# Varying a nanobody against a BolA family protein

The target is a BolA family transcriptional regulator from *Cohaesibacter gelatinilyticus*.

Target sequence: MTVKHTIEKKLNHQLQPDFLEVIDESEKHHGHGGWREGGQTHFAVKIQAKAFTDLSRVQAHRLVHEIIAEELAGPVHALRLEIIKP

Starting nanobody, numbered sequentially like the target: QVQLQESGGGLVQTGGSLRLSCKASGRIFNIYMMAWSRQAPGKQREFVASIDSDGGRTYYSGSVKGRFTVSRDNAKETVYLQMNDLKPEDSAVYYCAALVITYYGTSSELTPYWGRGTQVTVSS

In silico complex, binder last:
Amino acid sequence: MTVKHTIEKKLNHQLQPDFLEVIDESEKHHGHGGWREGGQTHFAVKIQAKAFTDLSRVQAHRLVHEIIAEELAGPVHALRLEIIKP
Amino acid sequence: QVQLQESGGGLVQTGGSLRLSCKASGRIFNIYMMAWSRQAPGKQREFVASIDSDGGRTYYSGSVKGRFTVSRDNAKETVYLQMNDLKPEDSAVYYCAALVITYYGTSSELTPYWGRGTQVTVSS
Repeated sequence: MTVKHTIEKKLNHQLQPDFLEVIDESEKHHGHGGWREGGQTHFAVKIQAKAFTDLSRVQAHRLVHEIIAEELAGPVHALRLEIIKP
Repeated sequence: QVQLQESGGGLVQTGGSLRLSCKASGRIFNIYMMAWSRQAPGKQREFVASIDSDGGRTYYSGSVKGRFTVSRDNAKETVYLQMNDLKPEDSAVYYCAALVITYYGTSSELTPYWGRGTQVTVSS
């Protein structure tokens, strides 16, 4: 199971988002592969979920980070995260 | 911008204990989380444990839960990993990470800074 798929699965399961986009920016449009040793190290996540409605910006980011903490402290070298409130 | 210095690694017998330390310096104000990961020869780096910036929440991989404890001394800017009941499969280079976050409106960027690592070798 890829790191991308693991992130998608965890976020879908825990937050049931209205919109979720997880992009592996280590691998892109095949111009020049940004593939590095290990691959799947740079991700952009955009997520919209009802769970964010009553949370502050910091609280919403923390909720997402907690769900994928293992990936963030393991294979992930950078995460760009965009939180969209409904 | 963040500098990390691990210490406390070494050689220990199966069933033994070891305590790792990691001191953070530099631009430490934006550290969101401190973590430990490890890498054995020929294997991918794997998550071991993490602790958030206020020390209230800890997370452990399944392979170490119940045997390892992560803790933090904010006054010393130091995070610790207490490793008990060590097994040969725990042998690895242990890396400390500081996860730094920057906010941009509704977005953020999280960047880990890694130390140089400290070797732990558990003999049979």

All structures and shifts in binding described here are computed predictions, untested by experiment.

## 1. T106I/S107F

In the nanobody's CDR3, T106 forms a backbone hydrogen bond with target strand residue I83, and S107 rests against neighboring E82. The variant ranks worse than the starting design, which remains the template for further changes. No reliable complex emerges, so its contacts are unknown. Larger hydrophobic side chains may be hard to accommodate along this strand.

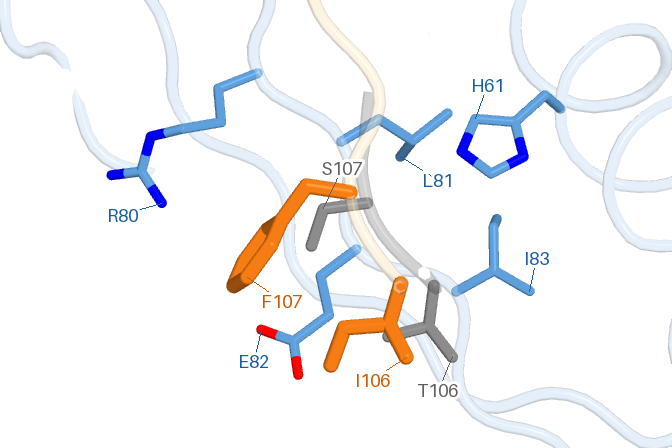
T106I/S107F near target H61 and R80 to I83, with old side chains gray, new ones orange and target residues blue. These views use one predicted model apiece and draw its polar contacts as dashes; the text follows the consensus of the predictions, so the two can differ.

## 2. T106S/P112T

T106 pairs with the backbone of target I83, while P112, later in CDR3, lies against target loop residue H77. This variant is predicted to bind more tightly and becomes the template.

S106 keeps the I83 pairing. T112 adds hydrogen bonds to H77, including a backbone pairing, and to the backbone of target L72, although binder G105 loses its bond to target R57. Proline lacks both an amide hydrogen and a hydroxyl, so threonine plausibly supplies missing donors, but the two changes share the credit.

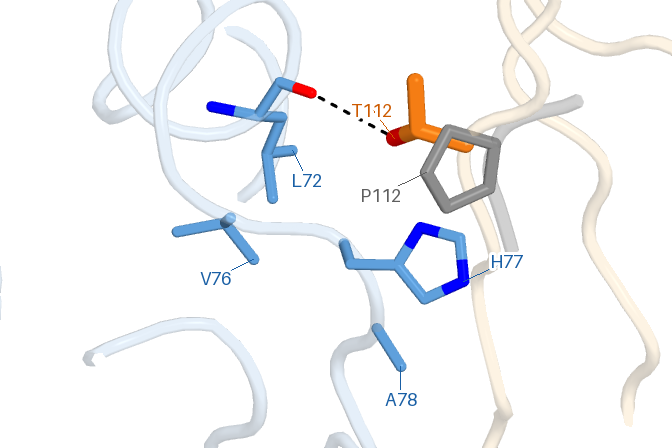
P112T beside target L72, V76, H77 and A78.

## 3. Y103Q/S107V

CDR3 residue Y103 covers R57, V58 and H61 on a target helix, and S107 touches target E82. The model finds the variant less likely to bind.

Q103 keeps target R57 and hydrogen-bonds to H61 but leaves V58, while V107 touches target R80 as well as E82. Binder T112 stops packing against H77. A flexible amide may be a poor substitute for a broad aromatic face.

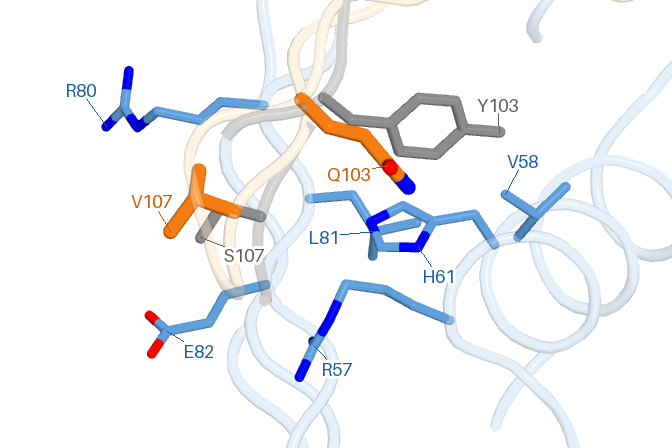
Y103Q/S107V with target R57, V58, H61 and R80 to E82.

## 4. Y32H/G105I

Y32 in CDR1 sits against target helix residues R62 and H65, and G105 in CDR3 only grazes target R57. The ranking is essentially unchanged, and the template stays.

H32 retains both partners and hydrogen-bonds to H65, while I105 remains peripheral. The backbones of binder Y104 and S107 gain bonds to target R57, but S106 loses its pairing with I83. These gains and losses may cancel.

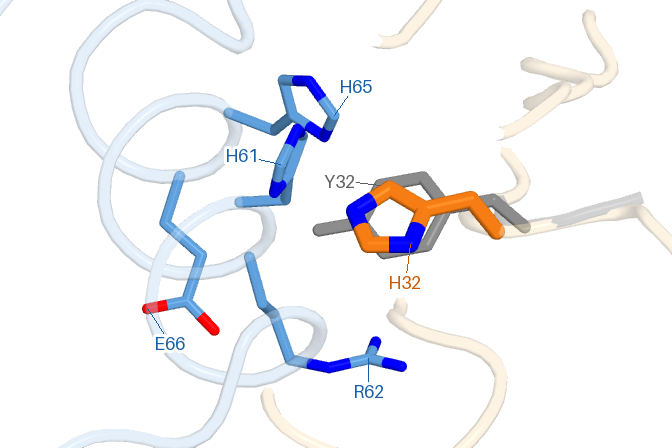
Y32H among target H61, R62, H65 and E66.

## 5. S107Y/S108Y

S107 contacts target E82. Its CDR3 neighbor S108 nestles against target H61, hydrogen-bonds to it and pairs with the backbone of L81. With both replaced, the nanobody is predicted to bind far more weakly.

The model cannot place it with confidence. Serine 108 touches both helix and strand, a position that probably leaves little room for a ring, and Y107 may add to the crowding.

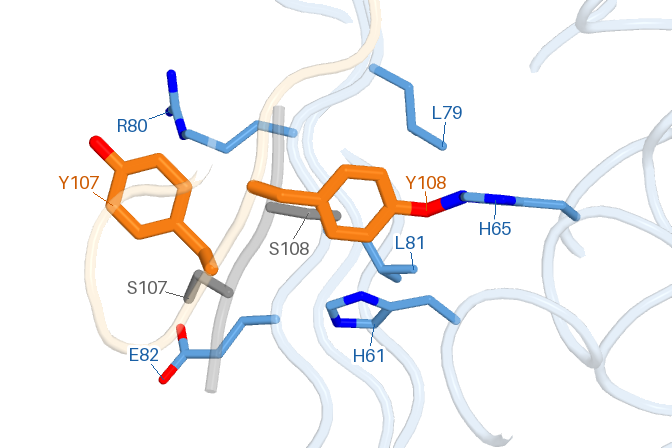
S107Y/S108Y near target H61, H65 and L79 to E82.

## 6. Y103T/S108M

Y103 spans target R57, V58 and H61, and S108 links H61 with the L81 backbone. This combination ranks far worse.

Again there is no dependable structure to inspect. Threonine cannot cover as much helix as tyrosine, and methionine is longer than serine and lacks its hydroxyl. Either could disrupt the fit around H61.

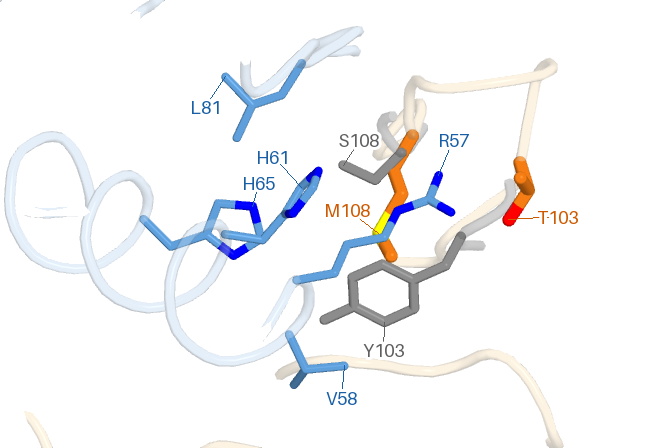
Y103T/S108M with target R57, V58, H61, H65 and L81.

## 7. Y59R/S107G

In the template, CDR2 residue Y59 packs against target helix residue E66 and hydrogen-bonds to it, while S107 meets target E82. Predicted binding holds about level, so neither change is kept.

R59 forms a salt bridge with E66 and reaches target A69. G107 only brushes H61, L81 and E82. Arginine seems to trade one workable polar contact for another, and the serine side chain at 107 appears to contribute little.

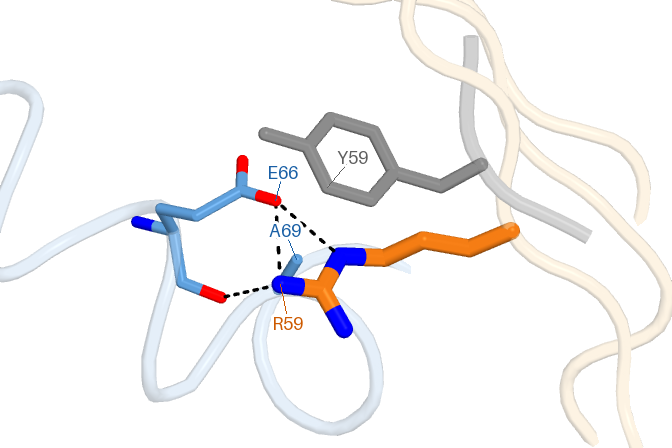
Y59R beside target E66 and A69.

## 8. Y32Q/T112Y

Y32 rests on target R62 and H65, and T112 hydrogen-bonds to target H77 and the L72 backbone. By the model, the variant is much less likely to bind.

No convincing binding geometry is found. Tyrosine probably cannot put its hydroxyl where threonine's sits, and glutamine removes a ring from the helix surface, but their effects cannot be separated.

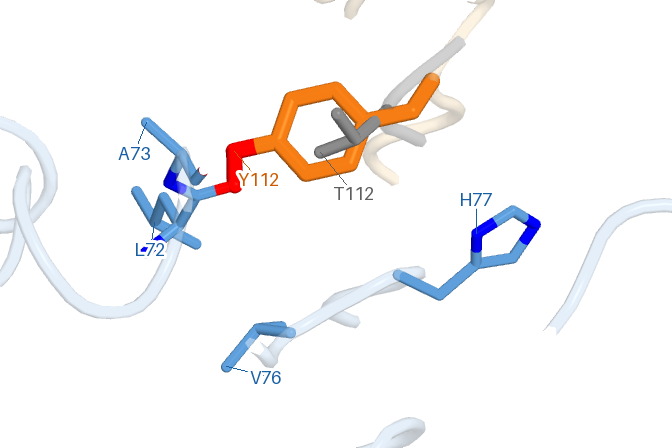
T112Y near target L72, A73, V76 and H77.

## 9. I101P/T112V

I101 in CDR3 now makes only glancing contact with target H65, whereas T112 is bonded to target L72 and H77. The variant is predicted to bind worse.

P101 has no persistent partner. V112 keeps the packing and backbone pairing with H77 but loses threonine's other hydrogen bonds, and binder Y59 loses its bond to E66. Since valine nearly matches threonine in shape, the hydroxyl probably matters, although proline may also distort the loop.

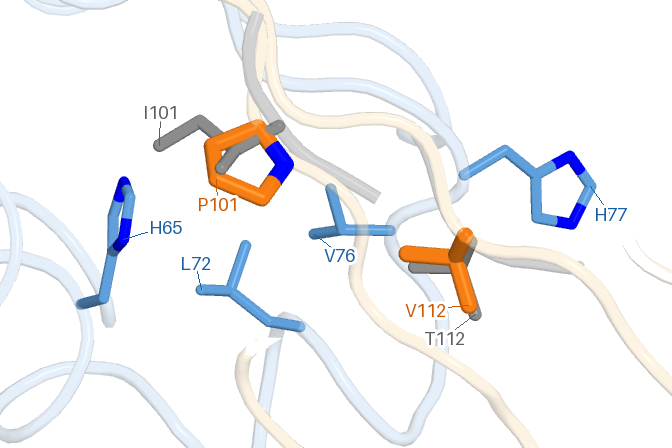
I101P/T112V with target H65, L72, V76 and H77.

## 10. Y32F/T111I

Y32 contacts target R62 and H65, while CDR3 residue T111 skims target H77 and A78. The pair ranks about the same as the template and is set aside.

F32 packs against H65 but not R62, and I111 settles onto A78. Binder R57 gains packing with target E66, while binder E109 loses it with R80. Contacts seem to be redistributed without net benefit, and the tyrosine hydroxyl at 32 looks dispensable.

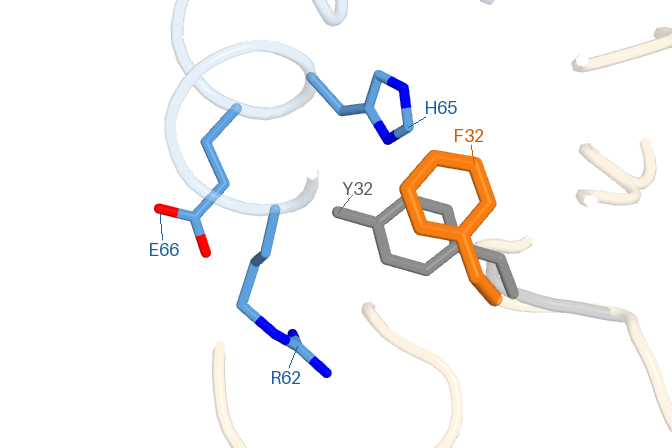
Y32F next to target R62, H65 and E66.

## 11. Y104G/T111S

Both CDR3 residues lie at the edge of the interface, Y104 just reaching target R80 and T111 just reaching H77 and A78. The model predicts weaker binding.

G104 makes no lasting contact, S111 stays marginal, and binder T112 loses a backbone hydrogen bond to H77. These small differences explain the result only partly. Y104 may help to shape the loop.

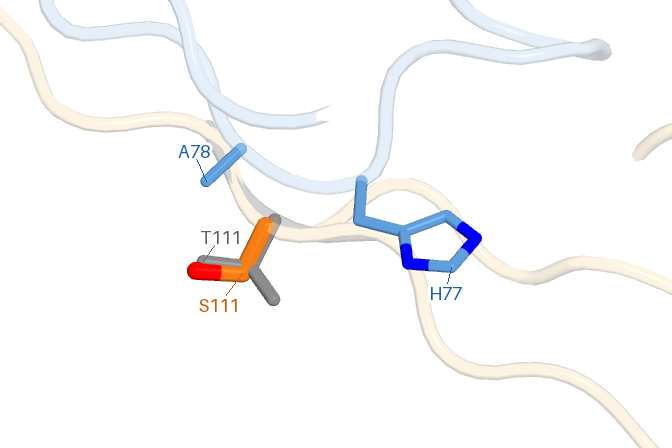
T111S beside target H77 and A78.

## 12. Y104Q/S107N

Y104 lightly touches target R80, and S107 lies against target E82. Replacing both with amides gives a variant that ranks worse.

Q104 has no steady partner, N107 still meets E82, and binder I101 gains packing with H61. The contacts offer no clear cause, though this variant repeats two features of earlier setbacks: losing Y104 and enlarging residue 107.

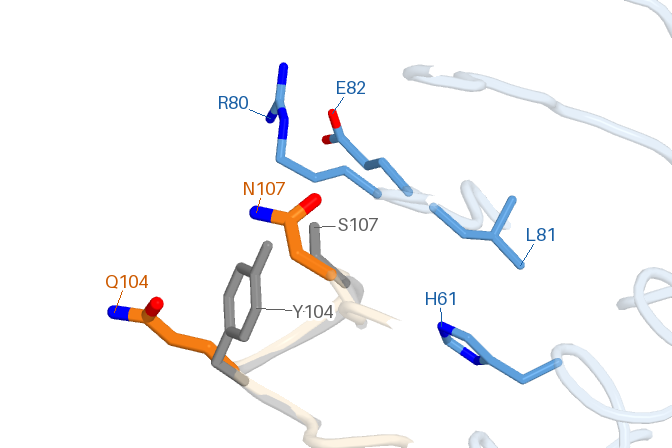
Y104Q/S107N near target H61 and R80 to E82.

## 13. S107I/L110F

S107 touches target E82. In the template, CDR3 residue L110 leans on target H65 and pairs with the backbone of strand residue L79. The variant is less likely to bind, by the model.

I107 contacts R80 and E82. F110 keeps the backbone pairing but packs against L79 instead of H65. Extra hydrophobic bulk may fit poorly here, even though it finds new surface to touch.

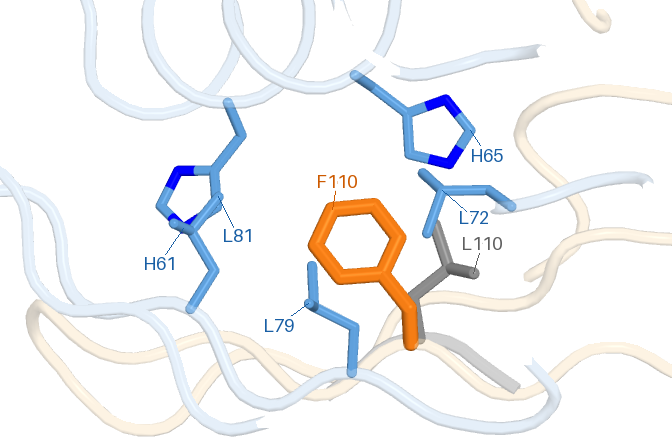
L110F among target H61, H65, L72, L79 and L81.

## 14. Y103H/T111Q

Y103 lies across target R57, V58 and H61, and T111 is in slight contact with target H77 and A78. These changes are predicted to weaken binding.

H103 keeps target R57 and H61 but misses V58, and Q111 remains peripheral. Binder G105 regains its backbone bond to target R57. As with glutamine at 103, lost coverage of hydrophobic V58 is a plausible cause.

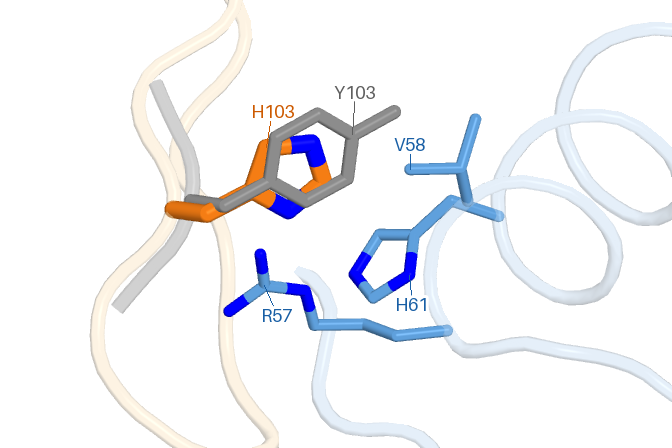
Y103H against target R57, V58 and H61.

## 15. Y59R/E109R

Y59 packs and hydrogen-bonds with target E66, and CDR3 residue E109 lies along target R80. The ranking hardly moves, and the template is retained.

R59 again forms a salt bridge with E66 and touches A69, while R109 brings a positive charge close to R80. Binder T112 exchanges a bond to H77 for one to the V76 backbone. The repulsion may be mild, or offset by the salt bridge.

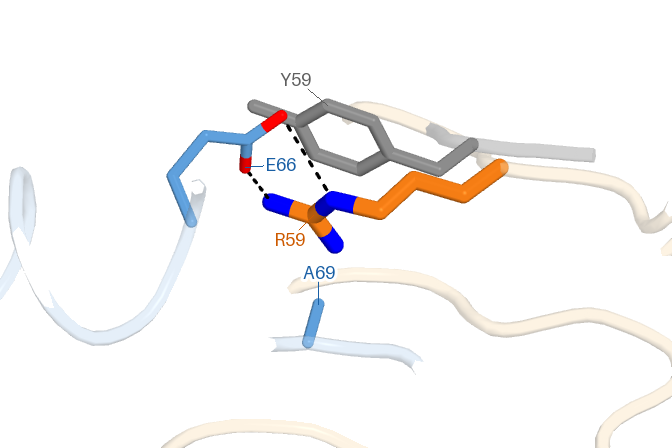
Y59R with target E66 and A69.

## 16. Y104E/E109R

Both old residues meet target R80, Y104 faintly and E109 by packing against it. The resulting nanobody is predicted to bind worse.

E104 finds no stable partner, and R109 packs against R80 despite their like charges. Binder S108 gains a hydrogen bond to the L81 backbone, while T112 loses one to H77. E109R was tolerated alongside Y59R, so suspicion falls more on the loss of Y104.

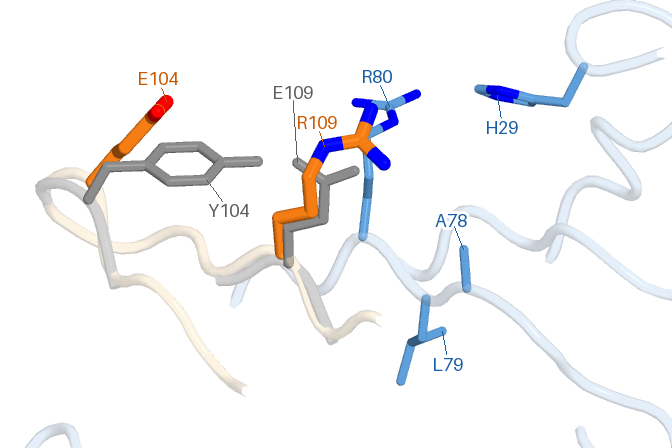
Y104E/E109R near target H29 and A78 to R80.

## 17. Y32F/L110S

Y32 packs against target R62 and H65, and L110 touches H65 while pairing with the L79 backbone. The variant ranks better and becomes the template.

S110 keeps that pairing and hydrogen-bonds to H65. F32 retains both partners and bonds to R62 through its backbone. Binder M33 gains contact with E66, and the S106 backbone bonds to H61. A small hydroxyl may suit the polar histidine better than leucine does. Y32F brought no gain alongside T111I, which points toward L110S, although neither was tested alone.

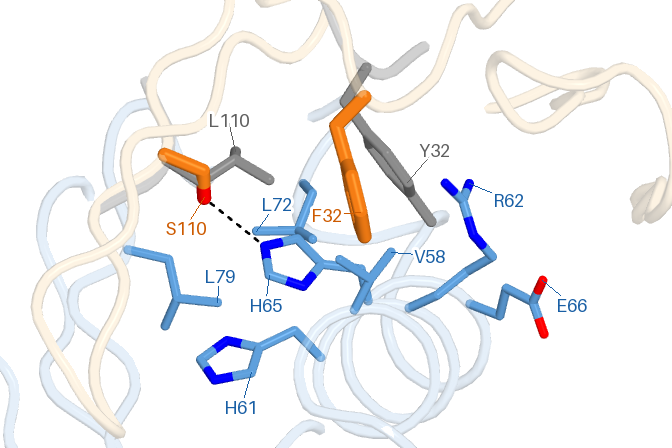
Y32F/L110S with target V58, H61, R62, H65, E66, L72 and L79.

## The resulting design

The best design carries Y32F/T106S/L110S/P112T. It ranks far better than the starting nanobody, and its interface is predicted with moderate confidence.

Final sequence: QVQLQESGGGLVQTGGSLRLSCKASGRIFNIFMMAWSRQAPGKQREFVASIDSDGGRTYYSGSVKGRFTVSRDNAKETVYLQMNDLKPEDSAVYYCAALVITYYGSSSESTTYWGRGTQVTVSS

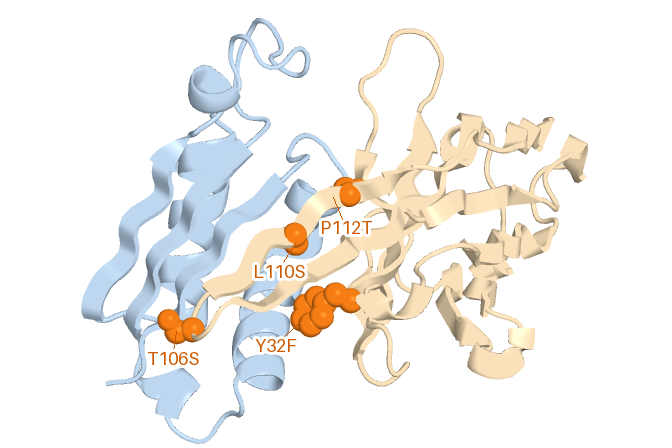
The whole final complex, with the target pale blue, the nanobody pale orange and side chains that differ from the start as orange spheres.

## What the predictions favor

The modelled interface rests on CDR3 running along the target's strand, with binder residues 106, 108, 110 and 112 pairing backbone to backbone with I83, L81, L79 and H77. The predictions favor small hydroxyl side chains at these positions. Serines 108 and 110 reach target H61 and H65, and threonine 112 reaches the L72 backbone.

On the target's helical surface, they favor tyrosine at binder 103 over R57, V58 and H61, and a ring at 32 against R62 and H65. Binder D52 and R57 form salt bridges with target R62 and E66, respectively, while binder S37, F47, L99 and W114 engage the patch around target E70, L72 and A73. None of these six binder residues was varied.

The predictions argue against anything larger than serine at 107, bulk at 108, rings at 110 or 112, and replacing Y103 or Y104, even though Y104 makes little direct contact. Because every variant combines two changes, these preferences are inferred from recurring patterns.